# Side-chain changes in a nanobody designed against BUB3.3

The target was the mitotic checkpoint protein BUB3.3 of Arabidopsis thaliana.

Target sequence: MSGDRLEFENPIEDAVSRLRFSPQSNNLLVASWDSYLRLYDVESSSLSLELNSQAALLDCCFENESTSFTSGSDGFIRRYDLNAGTVDTIGRHDDISTSIVYSYEKGEVISTGFDEKIKFWDTRQRESLVFSTDAGGAVGCVTVSGNNLVVCVDASMHIYDLRNLDEAFQSYASQVEVPIRCITSVPYSRGYAVGSVDGRVAVDFPNTSCSSEIKYSFRCHPKSRNGRLDGVCINAIEFSPCGSGTFVTGDNEGYVISWNAKSRRRLNELPRYSNSIASLAFDHTGELLAIASSHTYQDAKEKEEAPQVFIHRL

Starting nanobody, numbered sequentially along its chain: QVQLQESGGGLVQPGGSLRLSCAASGFTFSSYAMSWVRQAPGEGREWVSSISWSGGSTYYADSVKGRFTIARDNVKNTLYLLMDSLKSDDTAVYYCAKHAYGLPWSRFDYWGQGTQVTVSS

Predicted complex (target, then binder):
Amino acid sequence: MSGDRLEFENPIEDAVSRLRFSPQSNNLLVASWDSYLRLYDVESSSLSLELNSQAALLDCCFENESTSFTSGSDGFIRRYDLNAGTVDTIGRHDDISTSIVYSYEKGEVISTGFDEKIKFWDTRQRESLVFSTDAGGAVGCVTVSGNNLVVCVDASMHIYDLRNLDEAFQSYASQVEVPIRCITSVPYSRGYAVGSVDGRVAVDFPNTSCSSEIKYSFRCHPKSRNGRLDGVCINAIEFSPCGSGTFVTGDNEGYVISWNAKSRRRLNELPRYSNSIASLAFDHTGELLAIASSHTYQDAKEKEEAPQVFIHRL
Amino acid sequence: QVQLQESGGGLVQPGGSLRLSCAASGFTFSSYAMSWVRQAPGEGREWVSSISWSGGSTYYADSVKGRFTIARDNVKNTLYLLMDSLKSDDTAVYYCAKHAYGLPWSRFDYWGQGTQVTVSS
Repeated sequence: MSGDRLEFENPIEDAVSRLRFSPQSNNLLVASWDSYLRLYDVESSSLSLELNSQAALLDCCFENESTSFTSGSDGFIRRYDLNAGTVDTIGRHDDISTSIVYSYEKGEVISTGFDEKIKFWDTRQRESLVFSTDAGGAVGCVTVSGNNLVVCVDASMHIYDLRNLDEAFQSYASQVEVPIRCITSVPYSRGYAVGSVDGRVAVDFPNTSCSSEIKYSFRCHPKSRNGRLDGVCINAIEFSPCGSGTFVTGDNEGYVISWNAKSRRRLNELPRYSNSIASLAFDHTGELLAIASSHTYQDAKEKEEAPQVFIHRL
Repeated sequence: QVQLQESGGGLVQPGGSLRLSCAASGFTFSSYAMSWVRQAPGEGREWVSSISWSGGSTYYADSVKGRFTIARDNVKNTLYLLMDSLKSDDTAVYYCAKHAYGLPWSRFDYWGQGTQVTVSS
């Protein structure tokens, strides 16, 4: 296993659902099913904050250095004051809330839930719900980039224009043709990279007219190496912010693999982690990679041992 | 202090119907996912069905899809399993199980004592 393992005052007692670095610092959010949101200062190697809630936390995001949000198993959307060390509720989905992201373009928090809704929350108001729309099905994952929100429903990307939310979403079928497990925006284009439940990665360019934006897909584990790795779910996919085209994948067999999207080459493979890779995050410089080795409840052979979080230097 | 009490089991002919109930107390019922799990004589426990905290999401084992319906009443703190088109293979002790969270795929933390369902001609 590669990287420095993080230590916490309250040991992580259940799955890590999401890691997020601040866009401006080396502050790391760790959301867990044990109901704690943890803020870790990676630069000083110290825990800054642990805030308990009453539900499994399934996703988290930063608004800024002092404010963050979580989605939870009870459907509540929670706001965290990271300076005061307090938490409050800004609203709720009518079922489990699975994903939460912040749109810097709109200045709004966006959440999804098993109620098949996408909800928009204005952080400048206490009565925060400002818009709600249908996701078009059960949402598997979400990304936001500029004025585009993409929610994945089965093998399709449902693309919303944040400037025209009254219009119907555009549906785009992914090349993987099986359920999409994770999605990230390509930082140097209008493309998206997806990881599938069956171990494939696709780089897609919805509505492109650019000749250099040619879609492609591949299997993370070639059949010639090991047929047992052919159907390994890709739980996490993230681009380095440094513009080189480097991205990483994390899967249910504990593999973290780096790739270059421009050259289409496999670059490096870290030593196998002891459990599934539940989440990956680059710091804002691309020099650090946070790695969650944790059960995801998606594979019966996963052990429910204490999850671990590592910082790998690149 | 968490208590789960199943009822509604009994002897039924193949093709018949039963409704199982599970009365819950000692916790905030509406905050947690619930499941039915069954155990046939001489066999391990088999997951049957799960329901999210709100009742909005339901899940079924392939062996019972289309025949069984899970439901909950968060006012009465009661979980239900409506069983139709019963087969001899459905003969088992049925347990009510509480999940640790509102998510129907999270681990179980408490179990009831079970109610016997016997399907025989």

All structures and outcomes described here were predicted by computation, and none was measured experimentally.

(1) The first mutant, S30E+A100S, changed Ser30 in the binder's CDR1 loop and Ala100 in CDR3, neither of which had a lasting contact with the target. The mutant was predicted to bind about as well as the starting design, which remained the parent sequence. Neither new side chain engaged the target, and new contacts from binder Arg107 to target Tyr297 and Glu304 brought no evident benefit.

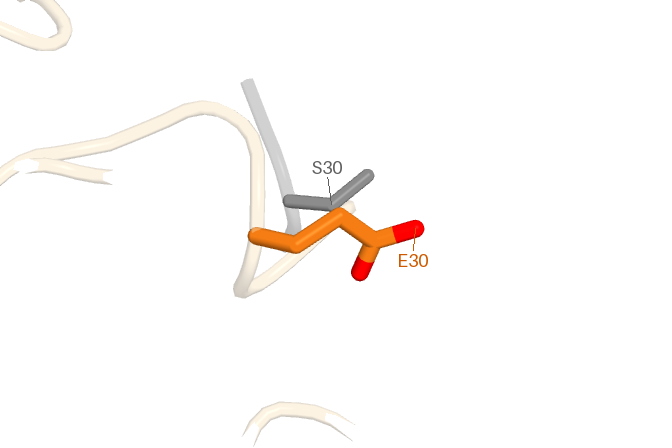
S30E, with the old side chain gray and the new one orange; target residues, otherwise blue, are too distant to be drawn. Each close-up shows one of several predicted models, with close polar atoms joined by dashes; the description keeps to bonds found in a majority of the models.

(2) Y59W enlarged a CDR2 residue that only grazed target Phe114. The change rendered the binder neither more nor less potent in the prediction and was dropped. Trp59 rested against Phe114, but binder Tyr101 exchanged some contacts and Ser54 lost its packing against target Asp95, so gains and losses may have cancelled.

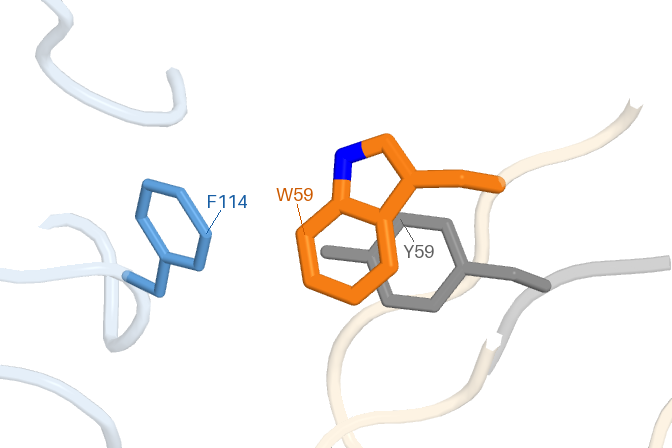
Y59W beside target Phe114.

(3) S31E+A100S altered Ser31 in CDR1 and Ala100 in CDR3, both without a regular partner on the target. Relative to the parent sequence, the mutant was expected to bind about the same, and it was not kept. The new residues could not be placed reliably, leaving no structural explanation.

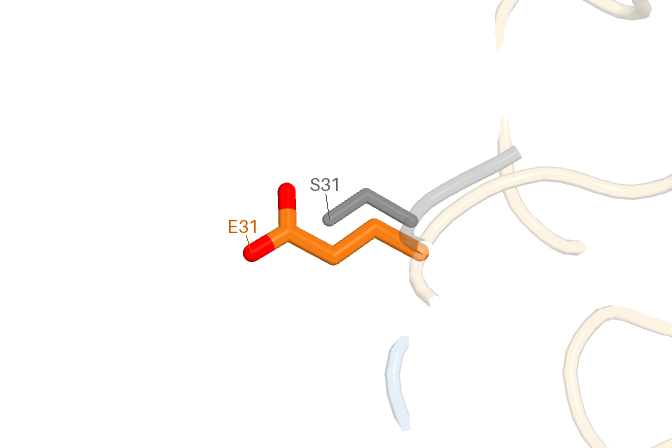
S31E, with no target residue near enough to draw.

(4) A100R+L103M changed two CDR3 residues: the unengaged Ala100, and Leu103, which lay against target Trp33, Leu58, Ser73 and Ile96. The result was far better predicted binding, and this mutant became the parent sequence. Arg100 formed a salt bridge with target Asp14, which binder Arg107 gave up, while Met103 packed against target Trp33, Ala56 and Ile96. A well-placed positive charge and a flexible nonpolar chain plausibly suited these sites, although their contributions were not separated.

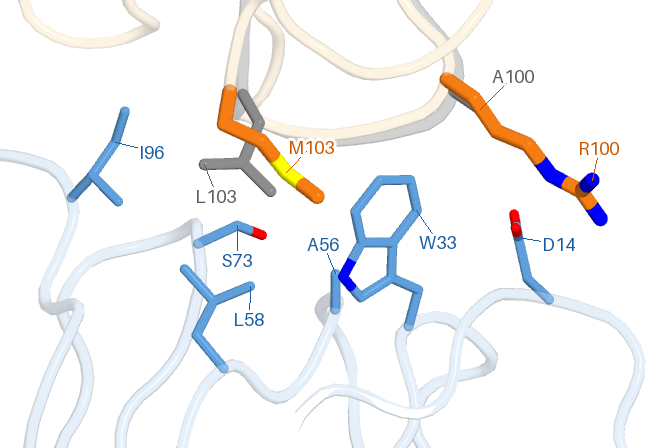
A100R+L103M with target Asp14, Trp33, Ala56, Leu58, Ser73 and Ile96.

(5) Y32F+R100K+M103L changed Tyr32, a CDR1 residue without target contacts, together with Arg100, paired with target Asp14, and Met103, which touched target Trp33, Ala56 and Ile96. These changes rendered the binder far less potent in the prediction and were discarded. Lys100 made no salt bridge, Leu103 resumed its earlier packing, and binder Arg107 returned to Asp14. This reversion toward the starting arrangement probably explained the loss.

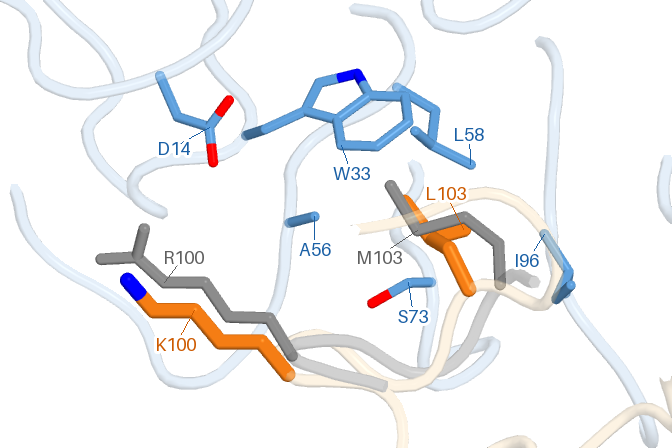
R100K+M103L with target Asp14, Trp33, Ala56, Leu58, Ser73 and Ile96.

(6) Y32F+Y59F+R100K+S106A again changed Tyr32 and the salt-bridging Arg100, along with Tyr59, which brushed target Phe114, and CDR3 Ser106, which skimmed target Trp33 and Gln298. Relative to the parent sequence, the mutant was predicted to bind better, and all four changes were carried forward. Phe59 packed against Phe114, Ala106 stayed in light contact with Trp33, and Lys100 held the bridge to target Asp14. Lysine could therefore serve at position 100, suggesting that the preceding loss involved Leu103, alone or paired with lysine. Closer aromatic packing may have helped here, but no change was isolated.

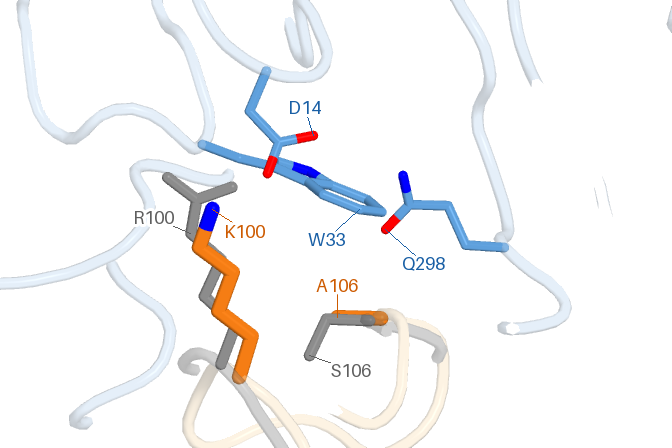
R100K+S106A with target Asp14, Trp33 and Gln298.

(7) H99Y replaced a CDR3 histidine that adjoined Lys100 but had no persistent target contact itself. This mutant came out far worse in predicted binding and was rejected. Tyr99 did not engage the target either, but Lys100 lost its bridge to target Asp14, and Met103 picked up target Leu58 and Ser73. The larger ring probably shifted the loop, showing how a residue can matter without touching the target.

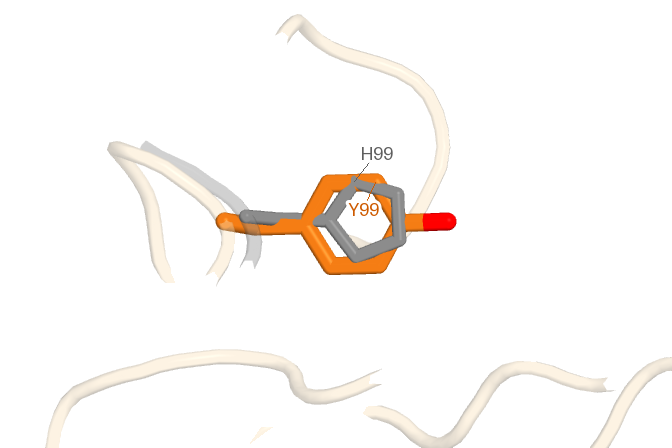
H99Y, with no target residue within drawing range.

(8) S31D+F32Y added a negative charge and restored a hydroxyl at two CDR1 positions that stood clear of the target. The pair rendered the binder neither more nor less potent by computation, and the parent sequence was retained. Asp31 and Tyr32 found no partners, which probably explained the tolerance.

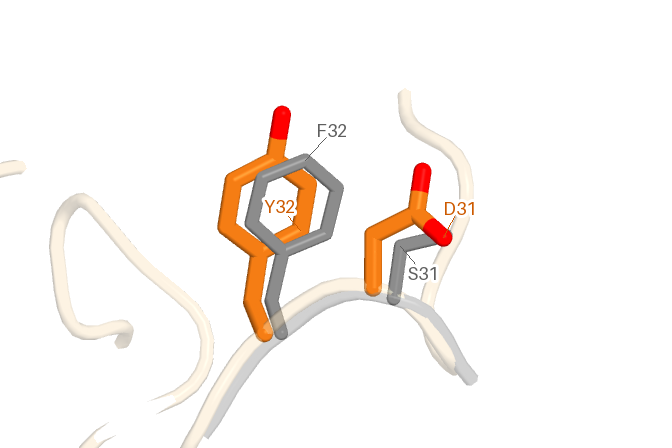
S31D+F32Y, with no target residue close enough to show.

(9) F32Y+F59W+M103I changed the unengaged Phe32, together with Phe59, which rested on target Phe114, and Met103, which met target Trp33, Ala56 and Ile96. Relative to the parent sequence, the mutant was expected to bind worse, and it was set aside. Trp59 still met Phe114, while Ile103 exchanged target Ala56 for Leu58 and Ser73. In CDR2, Ser57 lost its hydrogen bonds to target Asp95 as others formed, and Trp53 left target Arg92. This rearrangement may have been costly, but it could not be assigned to one change.

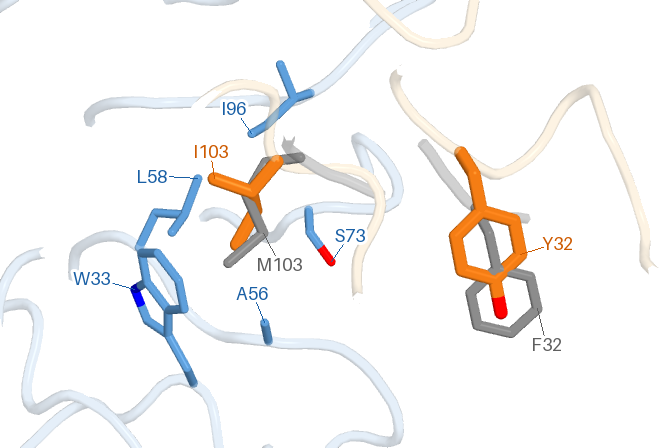
F32Y+M103I with target Trp33, Ala56, Leu58, Ser73 and Ile96.

(10) G56K+M103I+R107K+Y110H spanned two loops. In CDR2, Gly56 grazed target Asp95. In CDR3, Met103 lay on the patch around target Trp33, Arg107 paired with target Glu304, and Tyr110 had no partner. The mutant was predicted to bind better and became the parent sequence. Lys56 formed a salt bridge with target Asp94 and packed against Asp115. Ile103 met target Trp33, Leu58 and Ser73, Lys107 kept the Glu304 bridge while touching target Tyr297, and binder Pro104 reached target Phe114. A positive charge beside acidic residues was a plausible source of the gain, though it was not tested alone.

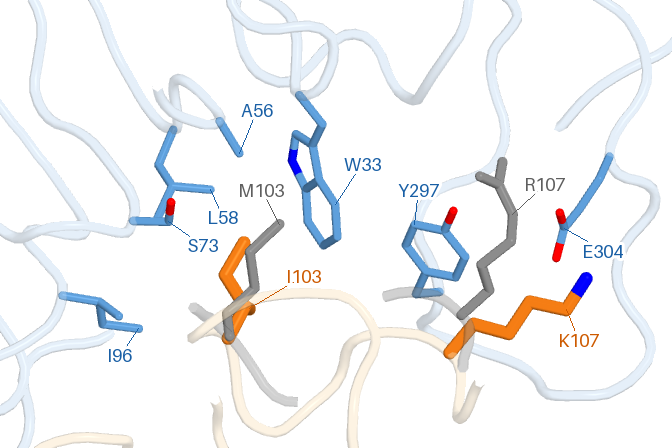
M103I+R107K with target Trp33, Ala56, Leu58, Ser73, Ile96, Tyr297 and Glu304.

(11) F32Y+K107R+H110Y restored three starting residues. Of those replaced, only Lys107 contacted the target, at Tyr297 and Glu304. The changes left predicted potency about the same and were not adopted. Arg107 kept the salt bridge and hydrogen-bonded to Tyr297, so either basic residue seemed adequate. By inference, the preceding gain owed more to binder Lys56, Ile103 or both.

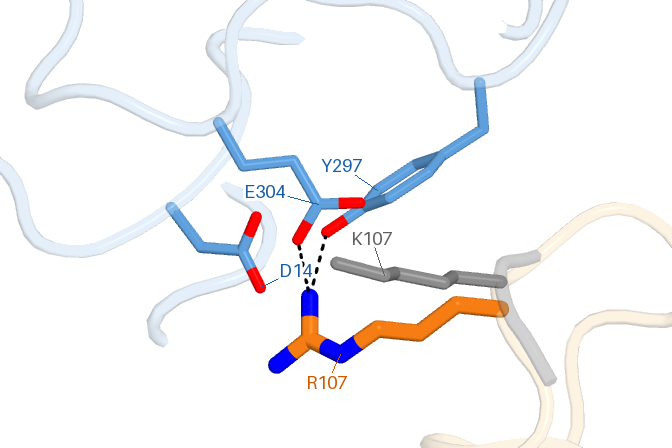
K107R with target Asp14, Tyr297 and Glu304.

(12) G55H put a ring on a CDR2 glycine that lightly touched target Asp95. Relative to the parent sequence, the mutant was computed to bind worse, so glycine stayed. His55 added no firm contact, while binder Ser54 lost its backbone hydrogen bond to Asp95 and Trp105 left target Ile96. New contacts from binder Tyr101 and Pro104 apparently did not compensate. Glycine may have permitted a turn that histidine strained.

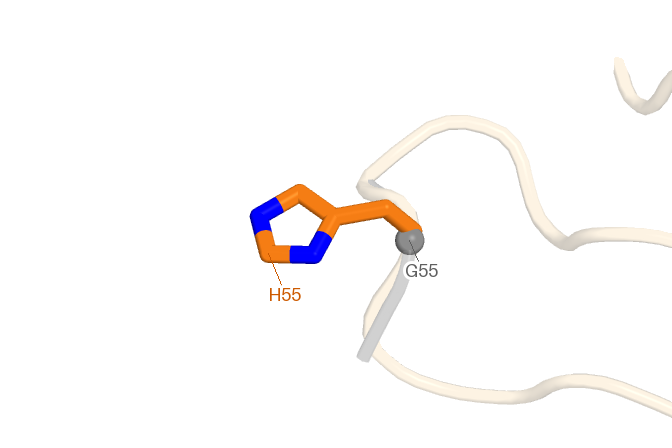
G55H, with no target residue near enough to appear.

(13) F27G removed an aromatic CDR1 side chain that had no sustained contact with the target. The outcome was better predicted binding, and the change entered the parent sequence. Gly27 made no contact either, so the contacts did not explain the gain. An indirect effect on loop shape was possible.

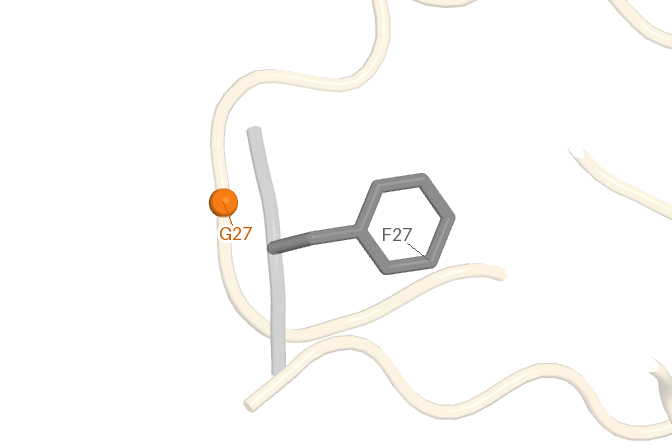
F27G, with no target residue close enough to draw.

(14) F32Y+S57I changed the unengaged Phe32 and CDR2 Ser57, which lay against target Phe114 and hydrogen-bonded to its backbone. The pair rendered the binder neither more nor less potent in the model and was not kept. Ile57 packed against target Phe114, Glu116 and Ala138, but the serine's hydrogen bond disappeared, as did one from the binder's Trp53 backbone to target Asp95. Broader packing probably just offset the lost polar contacts.

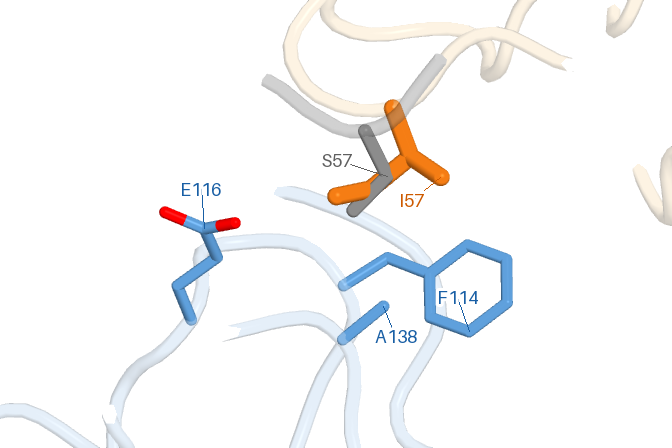
S57I with target Phe114, Glu116 and Ala138.

The best design overall was mutant 13, which carried F27G+Y32F+G56K+Y59F+A100K+L103I+S106A+R107K+Y110H and was predicted to bind far better than the starting nanobody.

Its sequence: QVQLQESGGGLVQPGGSLRLSCAASGGTFSSFAMSWVRQAPGEGREWVSSISWSGKSTFYADSVKGRFTIARDNVKNTLYLLMDSLKSDDTAVYYCAKHKYGIPWAKFDHWGQGTQVTVSS

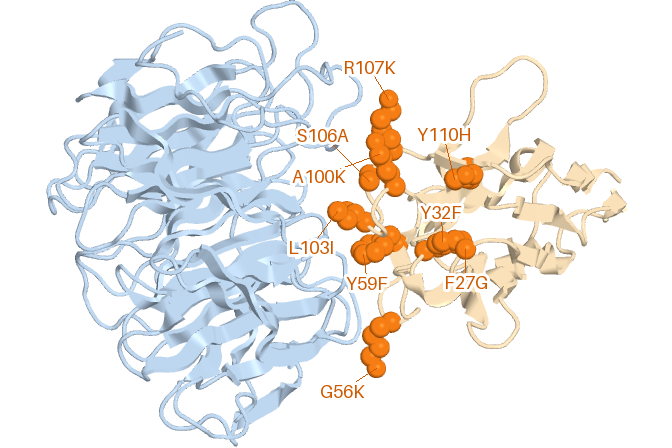
The whole final complex, with the target pale blue, the binder pale orange and side chains that differ from the start as orange spheres.

Against this target, the predictions favored an interface carried by CDR2 and CDR3. In CDR2, the small hydroxyl side chains of Ser52 and Ser54 hydrogen-bonded to target Asp95, Trp53 covered the adjacent surface, and Ser57 and the aromatic Phe59 met target Phe114. In CDR3, the aromatic or nonpolar Tyr101, Ile103, Pro104, Trp105 and Ala106 together covered target Trp33, Ile96 and Phe114, with Tyr101 also hydrogen-bonding to target Asp14. Both methionine and isoleucine appeared at binder position 103 in improved mutants.

The predictions also favored basic binder residues near the target's acidic groups: position 107 at Glu304, position 56 near Asp94, Asp115 and Glu116, and position 100 near Asp14. Of their salt bridges, only that from Lys107 persisted in the final model, so the others should not be assumed to be fixed. The changes to avoid were tyrosine at binder position 99, histidine in place of Gly55, and the combinations Y32F+R100K+M103L and F32Y+F59W+M103I. Acidic residues at binder positions 30 and 31 offered no evident benefit, whereas glycine at 27 was favored for reasons the contacts did not reveal.